An arginine and a phenylalanine sit one turn apart on a helix of the target, a SnoaL-like domain-containing protein from Micromonosporaceae. The arginine is the more distinctive of the pair, with a long, greasy stem ending in a positive charge.

The target's sequence is: MSGTAEVVAFYAQSWINCDPGAVRRVIAGDAEIEWNLDQAVDDEELVQTLQRIAAFADSVTIVSTTCAGDRASLVYDCEAPFGTARMAEFVTVADGAVSEIRQVYDVVALRRYFPGLLDED

The starting design, an 84-residue minibinder, is: SNRRVSEAFLERLVQDVVQAAEEAGEELSDEAKAKVRSLFAERARALEEGKKPEAISMAGVLKSVAVRKAFYRGLYLIQEFVRQ

This is the structural model for those sequences.
């Protein structure tokens, strides 16, 4: 059984390293995922969005990680060619897997620096 | 309007992956290059037919993070091209 910090580190490094299979393996099948605090999404949409960020970014830096009990928070700076977008994730771990993710991100920055990411077409 | 992806466009994306591998010091086998080319073509055809894209794992084929980034960037450039 992996501890919370280990599970969270694996989750973050997996998507940053463009390994969507690894991301799916660490996310519980019934995980609750909330996109930008207001929108529930499924794990496939989460994986595709993270994969696009990781693929287009010049780099993704974990600015901070804080773990307390079965919860963690991460802040990332996603560097793109024309600027940086910051994203935060609040993660819960249960039974060695990510069971809950809540995301907060700068919509203006993501739209500007990651073209097409948030398109509604 | 729905654009069709040319073979020249797809080949440029394959060369981006090859270049990333050269820069990372990763030797891509002919089989790995063929798989990349095939997946780009399949993605283009699927999107031209209006199908929803699916995530593809390349961890067993492309070992370097930089090379995987080039591959996934290529997939999303195909998507952007077709959707314009």
């Amino acid at each position: 059984m992996s501890g919370t910090a280990e599970v969270v580190a694996f989750y973050a490094q997996s998507w940053i390293n463009c390994d969507p299979g690894a991301v799916r393996r660490v996310i519980a099948g019934d995980a609750e995922i909330e996109w930008n605090l207001d929108q529930a999404v499924d794990d496939e949409e989460l994986v595709q969005t993270l994969q696009r960020i990781a693929a287009f970014a010049d780099s993704v830096t974990i600015v901070s990680t804080t773990c307390a009990g079965d919860r963690a928070s991460l802040v990332y700076d996603c560097e793109a060619p024309f600027g940086t977008a910051r994203m935060a994730e609040f993660v819960t771990v249960a039974d060695g897997a990510v069971s809950e993710i809540r995301q907060v991100y700068d919509v203006v920055a993501l739209r500007r620096y990651f073209p097409g990411l948030l398109d509604e077409d | 309007s729905n654009r069709r992806v040319s073979e020249a466009f797809l080949e440029r994306l394959v060369q981006d992956v090859v270049q990333a591998a050269e820069e990372a010091g990763e030797e891509l086998s002919d089989e790995a290059k063929a798989k990349v080319r095939s997946l780009f073509a399949e993605r283009a055809r699927a999107l031209e037919e209006g199908k929803k894209p699916e995530a593809i794992s390349m961890a067993g084929v492309l070992k370097s993070v930089a090379v995987r980034k080039a591959f996934y960037r290529g997939l999303y450039l195909i998507q952007e091209f077709v959707r314009q």

All structures and binding effects described here are computed, and none is measured. The binder lays its third helix across the target, from Asn17 and Cys18 to the pair just described, Arg52 and Phe56, while a binder loop runs alongside. In this ranked series of variants, each mutant is made from the running best and compared with it.

What happens when binder Tyr76 changes to Phe? The tyrosine, on the third helix, rests against target Arg52 and Phe56. Computed binding goes up, and this mutant becomes the running best. The ring keeps both partners and adds target Gln51, while binder Arg73 trades a hydrogen bond to the Phe56 backbone for contact with target Ala55. Without its hydroxyl, the ring probably settles more comfortably among these side chains.

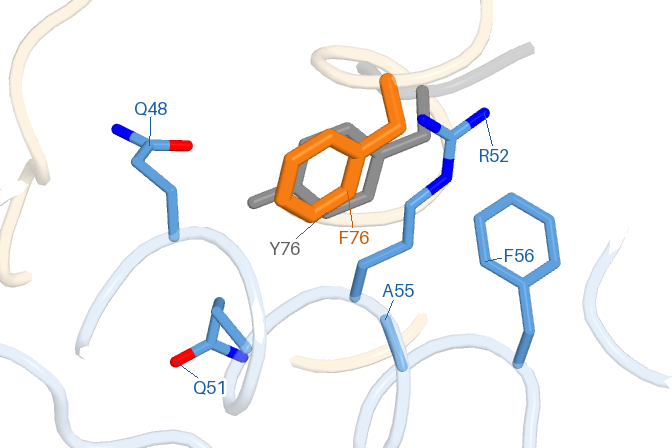
Binder Tyr76 to Phe near target Gln51, Arg52 and Phe56, with the old side chain in gray, the new one in orange and target residues in blue. The close-ups each come from a single predicted structure, whose polar contacts are dashed; a bond that most other predictions lack is treated as absent in the text.

How about binder Phe76 to Thr? This puts a small polar side chain where the ring meets target Gln51, Arg52 and Phe56. Computed binding goes down sharply, so Phe76 stays. The mutant cannot be placed reliably on the target, plausibly because threonine covers too little of this surface and is less at home in a helix.

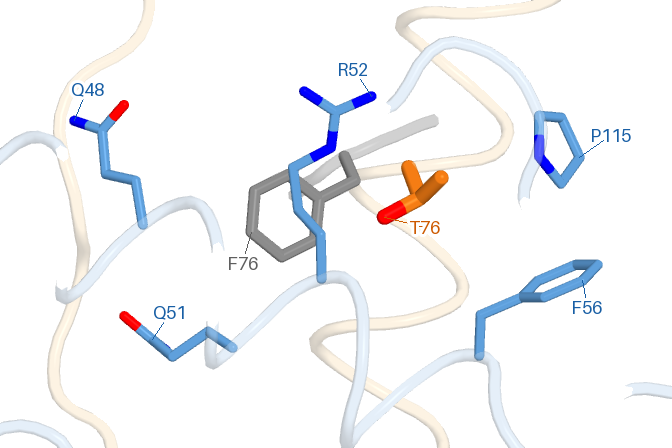
Binder Phe76 to Thr, with target Gln48, Gln51, Arg52 and Phe56.

Does it matter if binder Lys52 changes to Arg? This loop lysine only grazes target Asp42 and Glu45. Computed binding holds steady, and the change is not kept. The arginine brushes Glu45 alone, suggesting that neither positive side chain engages these acids closely.

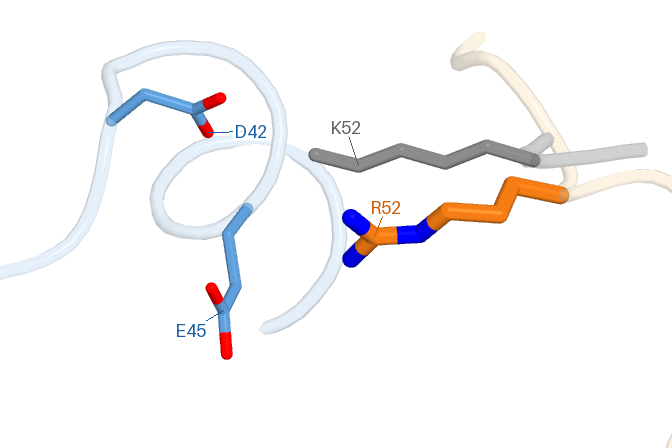
Binder Lys52 to Arg beside target Asp42 and Glu45.

What if binder Glu54 to Lys comes together with Phe76 to Tyr? The loop glutamate lies against target Glu44, and the ring against Gln51, Arg52 and Phe56. Computed binding goes down, and both changes are dropped. Lys54 only skims target Glu44 and Gln48, while Tyr76 loses Gln51 and hydrogen-bonds to the backbone of target Pro115. Tyrosine already ranks below phenylalanine here, so it may explain the decline, and the lysine's share is unknown.

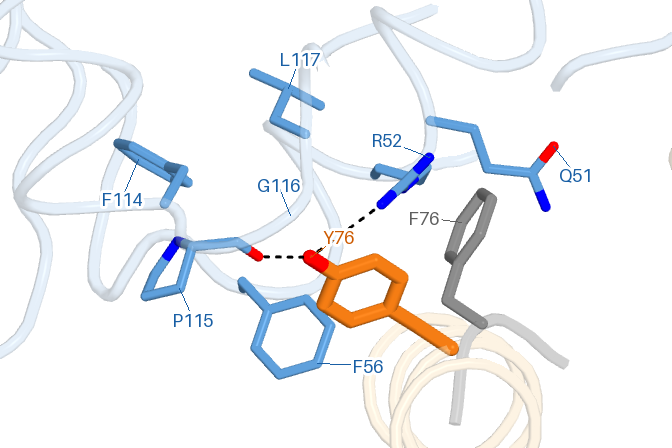
Binder Phe76 to Tyr among target Gln51, Arg52, Phe56 and Pro115.

What do binder Ser57 to Asn and Arg83 to Pro do as a pair? The loop serine lightly touches target Asp19, Pro20 and Gly21. The arginine, at the helix's end, forms a salt bridge with target Asp121 but sits near the like charge of Arg52. Computed binding is about level, and the running best stands. Asn57 adds a faint touch on target Arg25, and Pro83 has no lasting partner. Elsewhere, binder Phe76 reaches target Ala55, and the binder's own Ala55 loses a backbone hydrogen bond to target Glu44. These gains and losses may simply cancel.

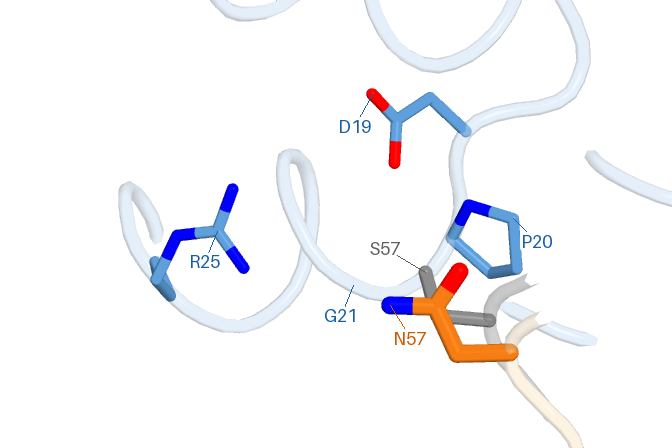
Binder Ser57 to Asn near target Asp19, Pro20, Gly21 and Arg25.

How does binder Val65 to Thr fare? The valine, on the third helix, leans on target Asn17, and threonine has a similar shape with a hydroxyl replacing a methyl. Computed binding goes down, so the valine remains. Thr65 keeps the contact and even hydrogen-bonds to Asn17. That bond may not repay the cost of taking a hydroxyl out of water.

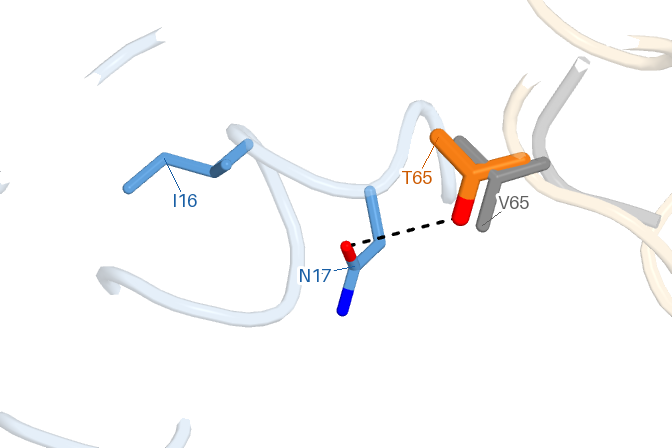
Binder Val65 to Thr next to target Ile16 and Asn17.

What comes of changing binder Ala59 to Tyr? This small loop residue is just within reach of target Asp19. Computed binding goes down a long way, and the change is discarded. No dependable arrangement of the two proteins emerges, so contacts cannot explain the loss, though there may be no room for a large ring.

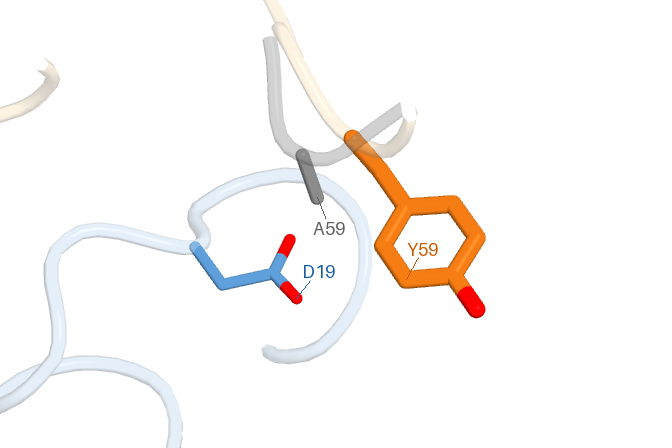
Binder Ala59 to Tyr near target Asp19, with the mutant laid onto the earlier design's pose.

Does binder Leu77 to Ile make a difference? The leucine sits on the third helix against target Phe56. Computed binding scarcely moves, and Leu77 is retained. Isoleucine, which branches closer to the backbone, makes only glancing contact with the ring, so a snug fit here seems to count for little.

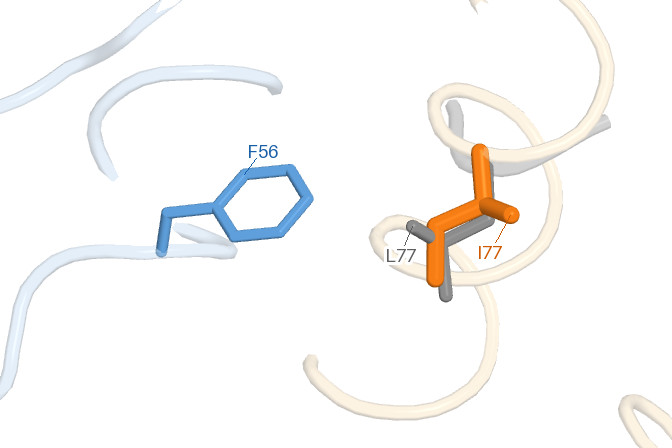
Binder Leu77 to Ile beside target Phe56.

What about binder Ile56 to Met along with Lys69 to Leu? The loop isoleucine grazes target Pro20. The helix lysine lies along target Cys18 and Ala55 and hydrogen-bonds to the backbone of Ala57. Computed binding goes down steeply, and neither change survives. The modelled complex is too uncertain to read. Leucine's side chain cannot make the lysine's hydrogen bond, which is a plausible cause, but the methionine could also contribute.

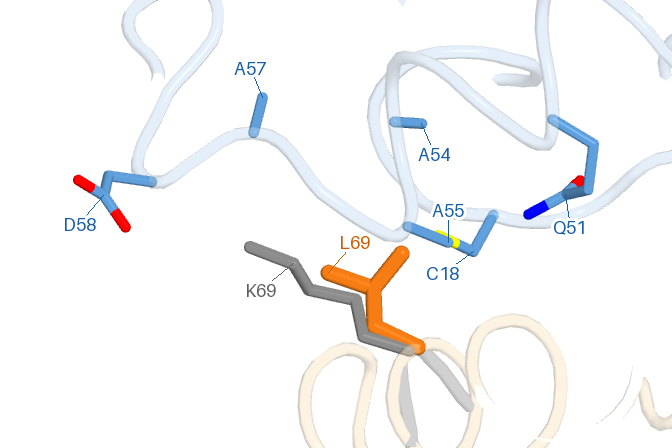
Binder Lys69 to Leu near target Cys18, Ala55 and Ala57, with the mutant laid onto the earlier design's pose.

Where does binder Arg73 to Ile lead? From the third helix, the arginine presses on target Ala55 and Phe56 and hydrogen-bonds to that alanine's backbone. Computed binding goes down by a wide margin, so Arg73 stays, and the mutant's position on the target is unclear. A target helix ends here, and the exposed carbonyl oxygens at such an end probably favor a long, positive hydrogen-bond donor over a short hydrocarbon.

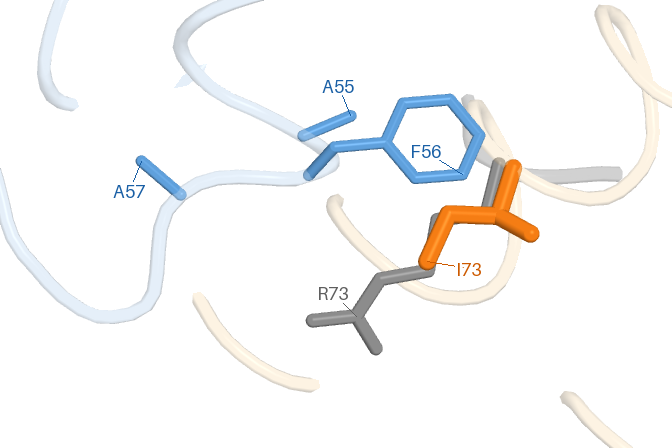
Binder Arg73 to Ile with target Ala55, Phe56 and Ala57.

What if binder Lys69 changes to Gln? The side chain touching target Cys18, Ala55 and the Ala57 backbone becomes neutral but remains polar. Computed binding is essentially unchanged, and the running best keeps its lysine. Glutamine hydrogen-bonds to the backbones of target Ala54 and Ala57 and still rests on target Ala55. This position appears to value hydrogen bonding more than charge.

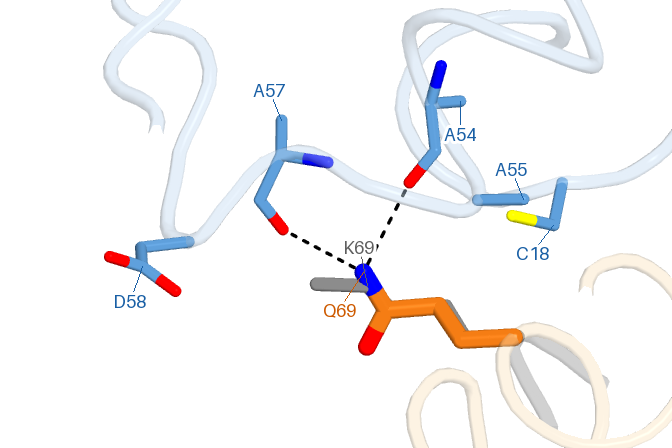
Binder Lys69 to Gln among target Cys18, Ala54, Ala55 and Ala57.

How does shortening an acid, binder Glu80 to Asp, play out? The helix glutamate lies against target Arg52 and forms a salt bridge with it, but also approaches the negative Asp119 of the target. Computed binding goes up substantially, making this the running best. Aspartate keeps the salt bridge and is no longer close to Asp119, although binder Ala55 loses its backbone hydrogen bond to target Glu44. The shorter side chain likely preserves the attraction with less repulsion.

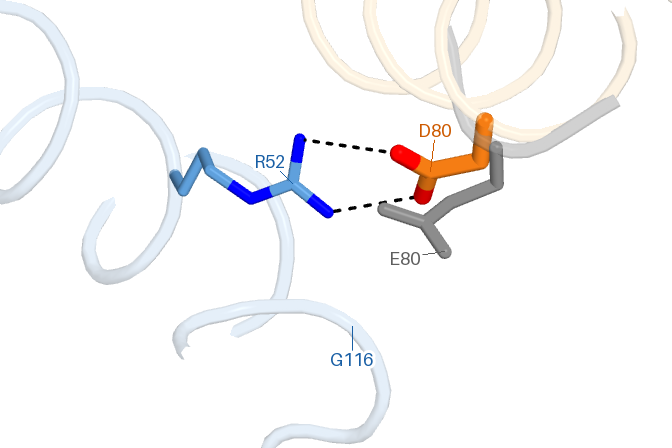
Binder Glu80 to Asp near target Arg52 and Gly116.

What is the effect of binder Arg68 to Pro? This helix arginine hydrogen-bonds to the backbones of target Asn17 and Cys18. Computed binding goes down heavily, and the change is set aside. Only a faint contact with Cys18 is left. Losing the hydrogen bonds probably hurts, and proline may also distort the helix.

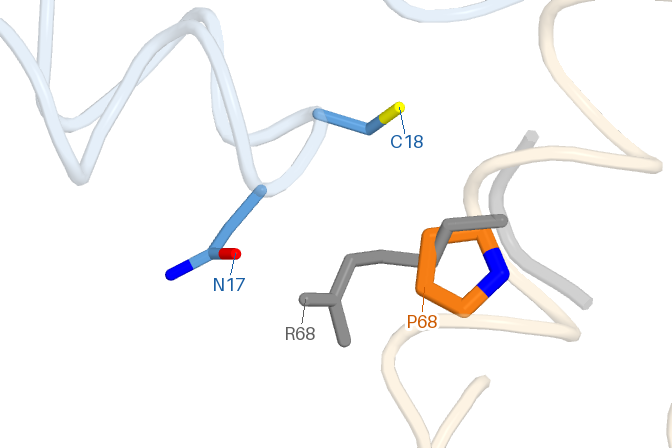
Binder Arg68 to Pro beside target Asn17 and Cys18.

How do two aromatic changes, binder Asp80 to Trp and Arg83 to Tyr, turn out? The aspartate pairs with target Arg52, while Arg83 has no consistent partner in the running best. Computed binding goes far down, and both are left behind. Trp80 rests on target Pro115, and Tyr83 finds nothing to hold. The missing salt bridge is the likeliest cause, though this mutant cannot separate the two changes.

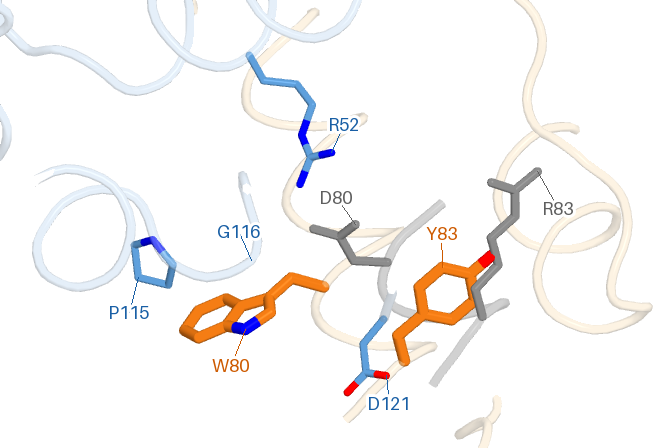
Binder Asp80 to Trp and Arg83 to Tyr, with target Arg52, Pro115, Gly116 and Asp121.

What does reversing a charge, binder Arg68 to Glu, do? The arginine's partners are again the backbones of target Asn17 and Cys18. Computed binding goes down sharply, with no trustworthy placement of the binder, so Arg68 remains. Glutamate suits a helix well but cannot donate hydrogen bonds to carbonyl oxygens. Taken with the proline mutant, this suggests that the arginine's side chain itself matters.

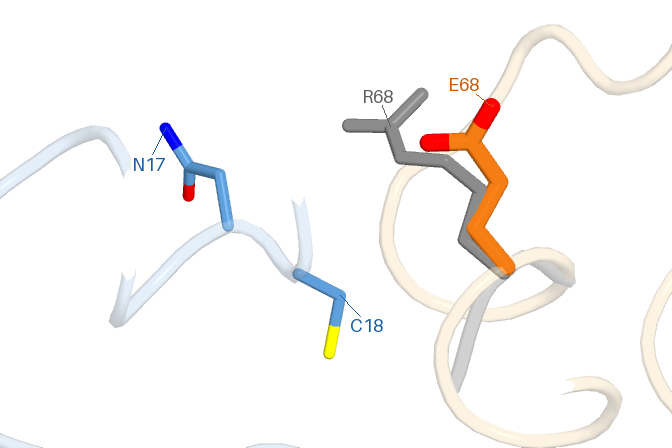
Binder Arg68 to Glu near target Asn17 and Cys18, with the mutant laid onto the earlier design's pose.

And binder Asp80 to Ser? A small, neutral side chain replaces the acid that pairs with target Arg52. Computed binding goes down a great deal, and the aspartate is kept. Serine makes no lasting contact with the target. With no added bulk or second change to blame, the lost salt bridge is the natural explanation.

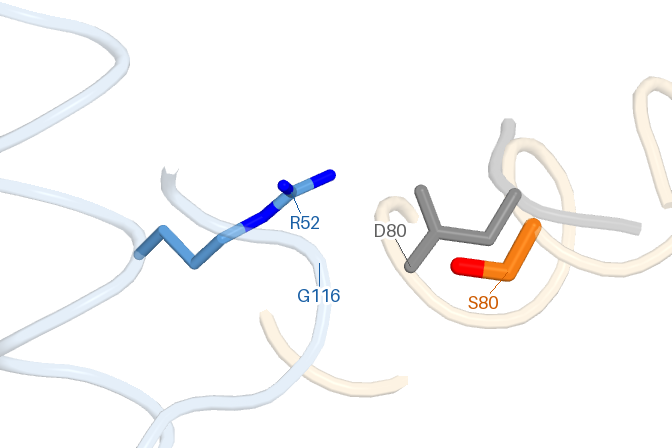
Binder Asp80 to Ser near target Arg52 and Gly116.

What happens in the loop with binder Ala55 to Leu and Ile56 to Pro? The alanine only brushes target Arg24, and the isoleucine does the same to Pro20. Computed binding goes up strongly, and both changes join the running best. Leu55 nestles against target Val47, Gln48 and Gln51, and its backbone hydrogen-bonds to Arg24 and Glu44, while Pro56 still just grazes Pro20.

The neighbors shift too. Binder Pro53 gains a backbone hydrogen bond to target Gln48, and binder Glu54 settles against target Glu44 despite their like charges. Binder Lys69 lets go of target Ala55 and the Asp58 backbone. Leucine may supply the packing while proline stiffens the loop, but neither is tested alone.

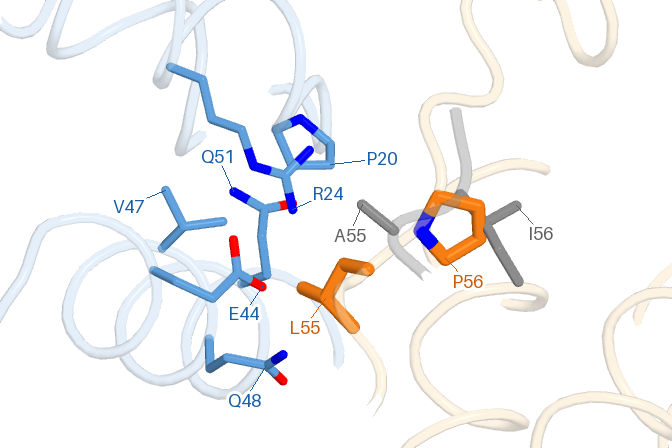
Binder Ala55 to Leu and Ile56 to Pro, with target Pro20, Arg24, Glu44, Val47, Gln48 and Gln51.

What follows from binder Val5 to Ala? This valine, in a loop near the start of the chain, has no regular contact with the target. Computed binding stays about the same, and the change is not adopted. Alanine makes no contact either, as expected so far from the interface.

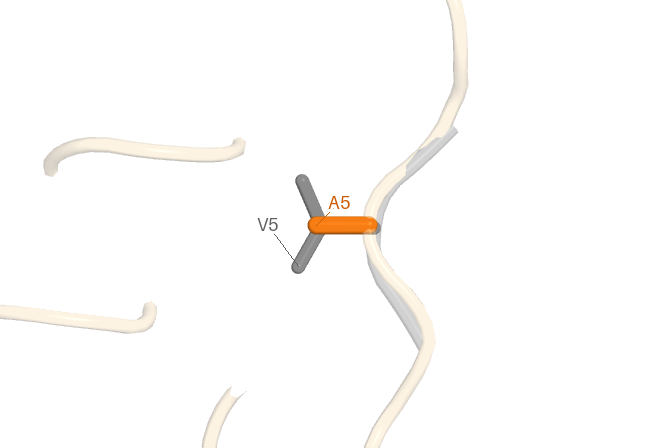
Binder Val5 to Ala, with no target residue close enough to be drawn.

The overall best design carries Ala55 to Leu, Ile56 to Pro, Tyr76 to Phe and Glu80 to Asp. Its computed binding is far above that of the start, and its interface is predicted with confidence.

Its sequence is: SNRRVSEAFLERLVQDVVQAAEEAGEELSDEAKAKVRSLFAERARALEEGKKPELPSMAGVLKSVAVRKAFYRGLFLIQDFVRQ

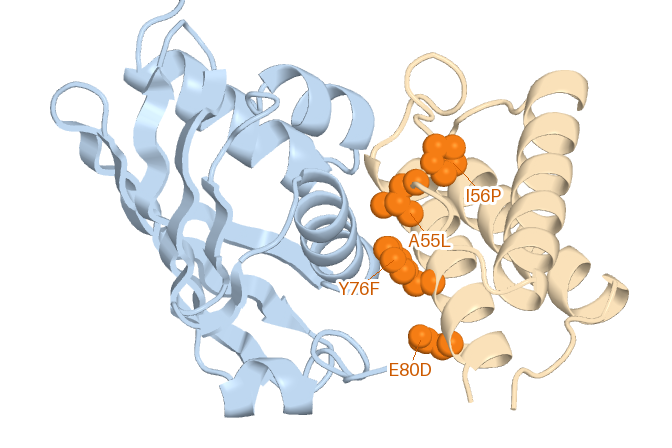
The whole final complex, with the target in pale blue, the binder in pale orange and the side chains that differ from the start as orange spheres.

So what does this target want? Around its Arg52, the predictions favor a plain aromatic ring at binder position 76, which also meets target Gln48, Gln51 and Phe56, and a short acid at binder position 80 for the salt bridge. They also favor long side chains that donate hydrogen bonds to the target's backbone: binder Arg68 for target Asn17 and Cys18, binder Arg73 for target Ala55, and either Lys or Gln at binder position 69 for target Ala57. In the binder's loop, they prefer Leu55 and Pro56 together, with the leucine against target Val47, Gln48 and Gln51.

The predictions argue against removing the binder's ring, its acid or those hydrogen-bond donors, against adding a hydroxyl at position 65 or 76, and against a bulky ring at position 59. Binder positions 5, 52, 57, 77 and 83 look more forgiving, at least for the changes tried.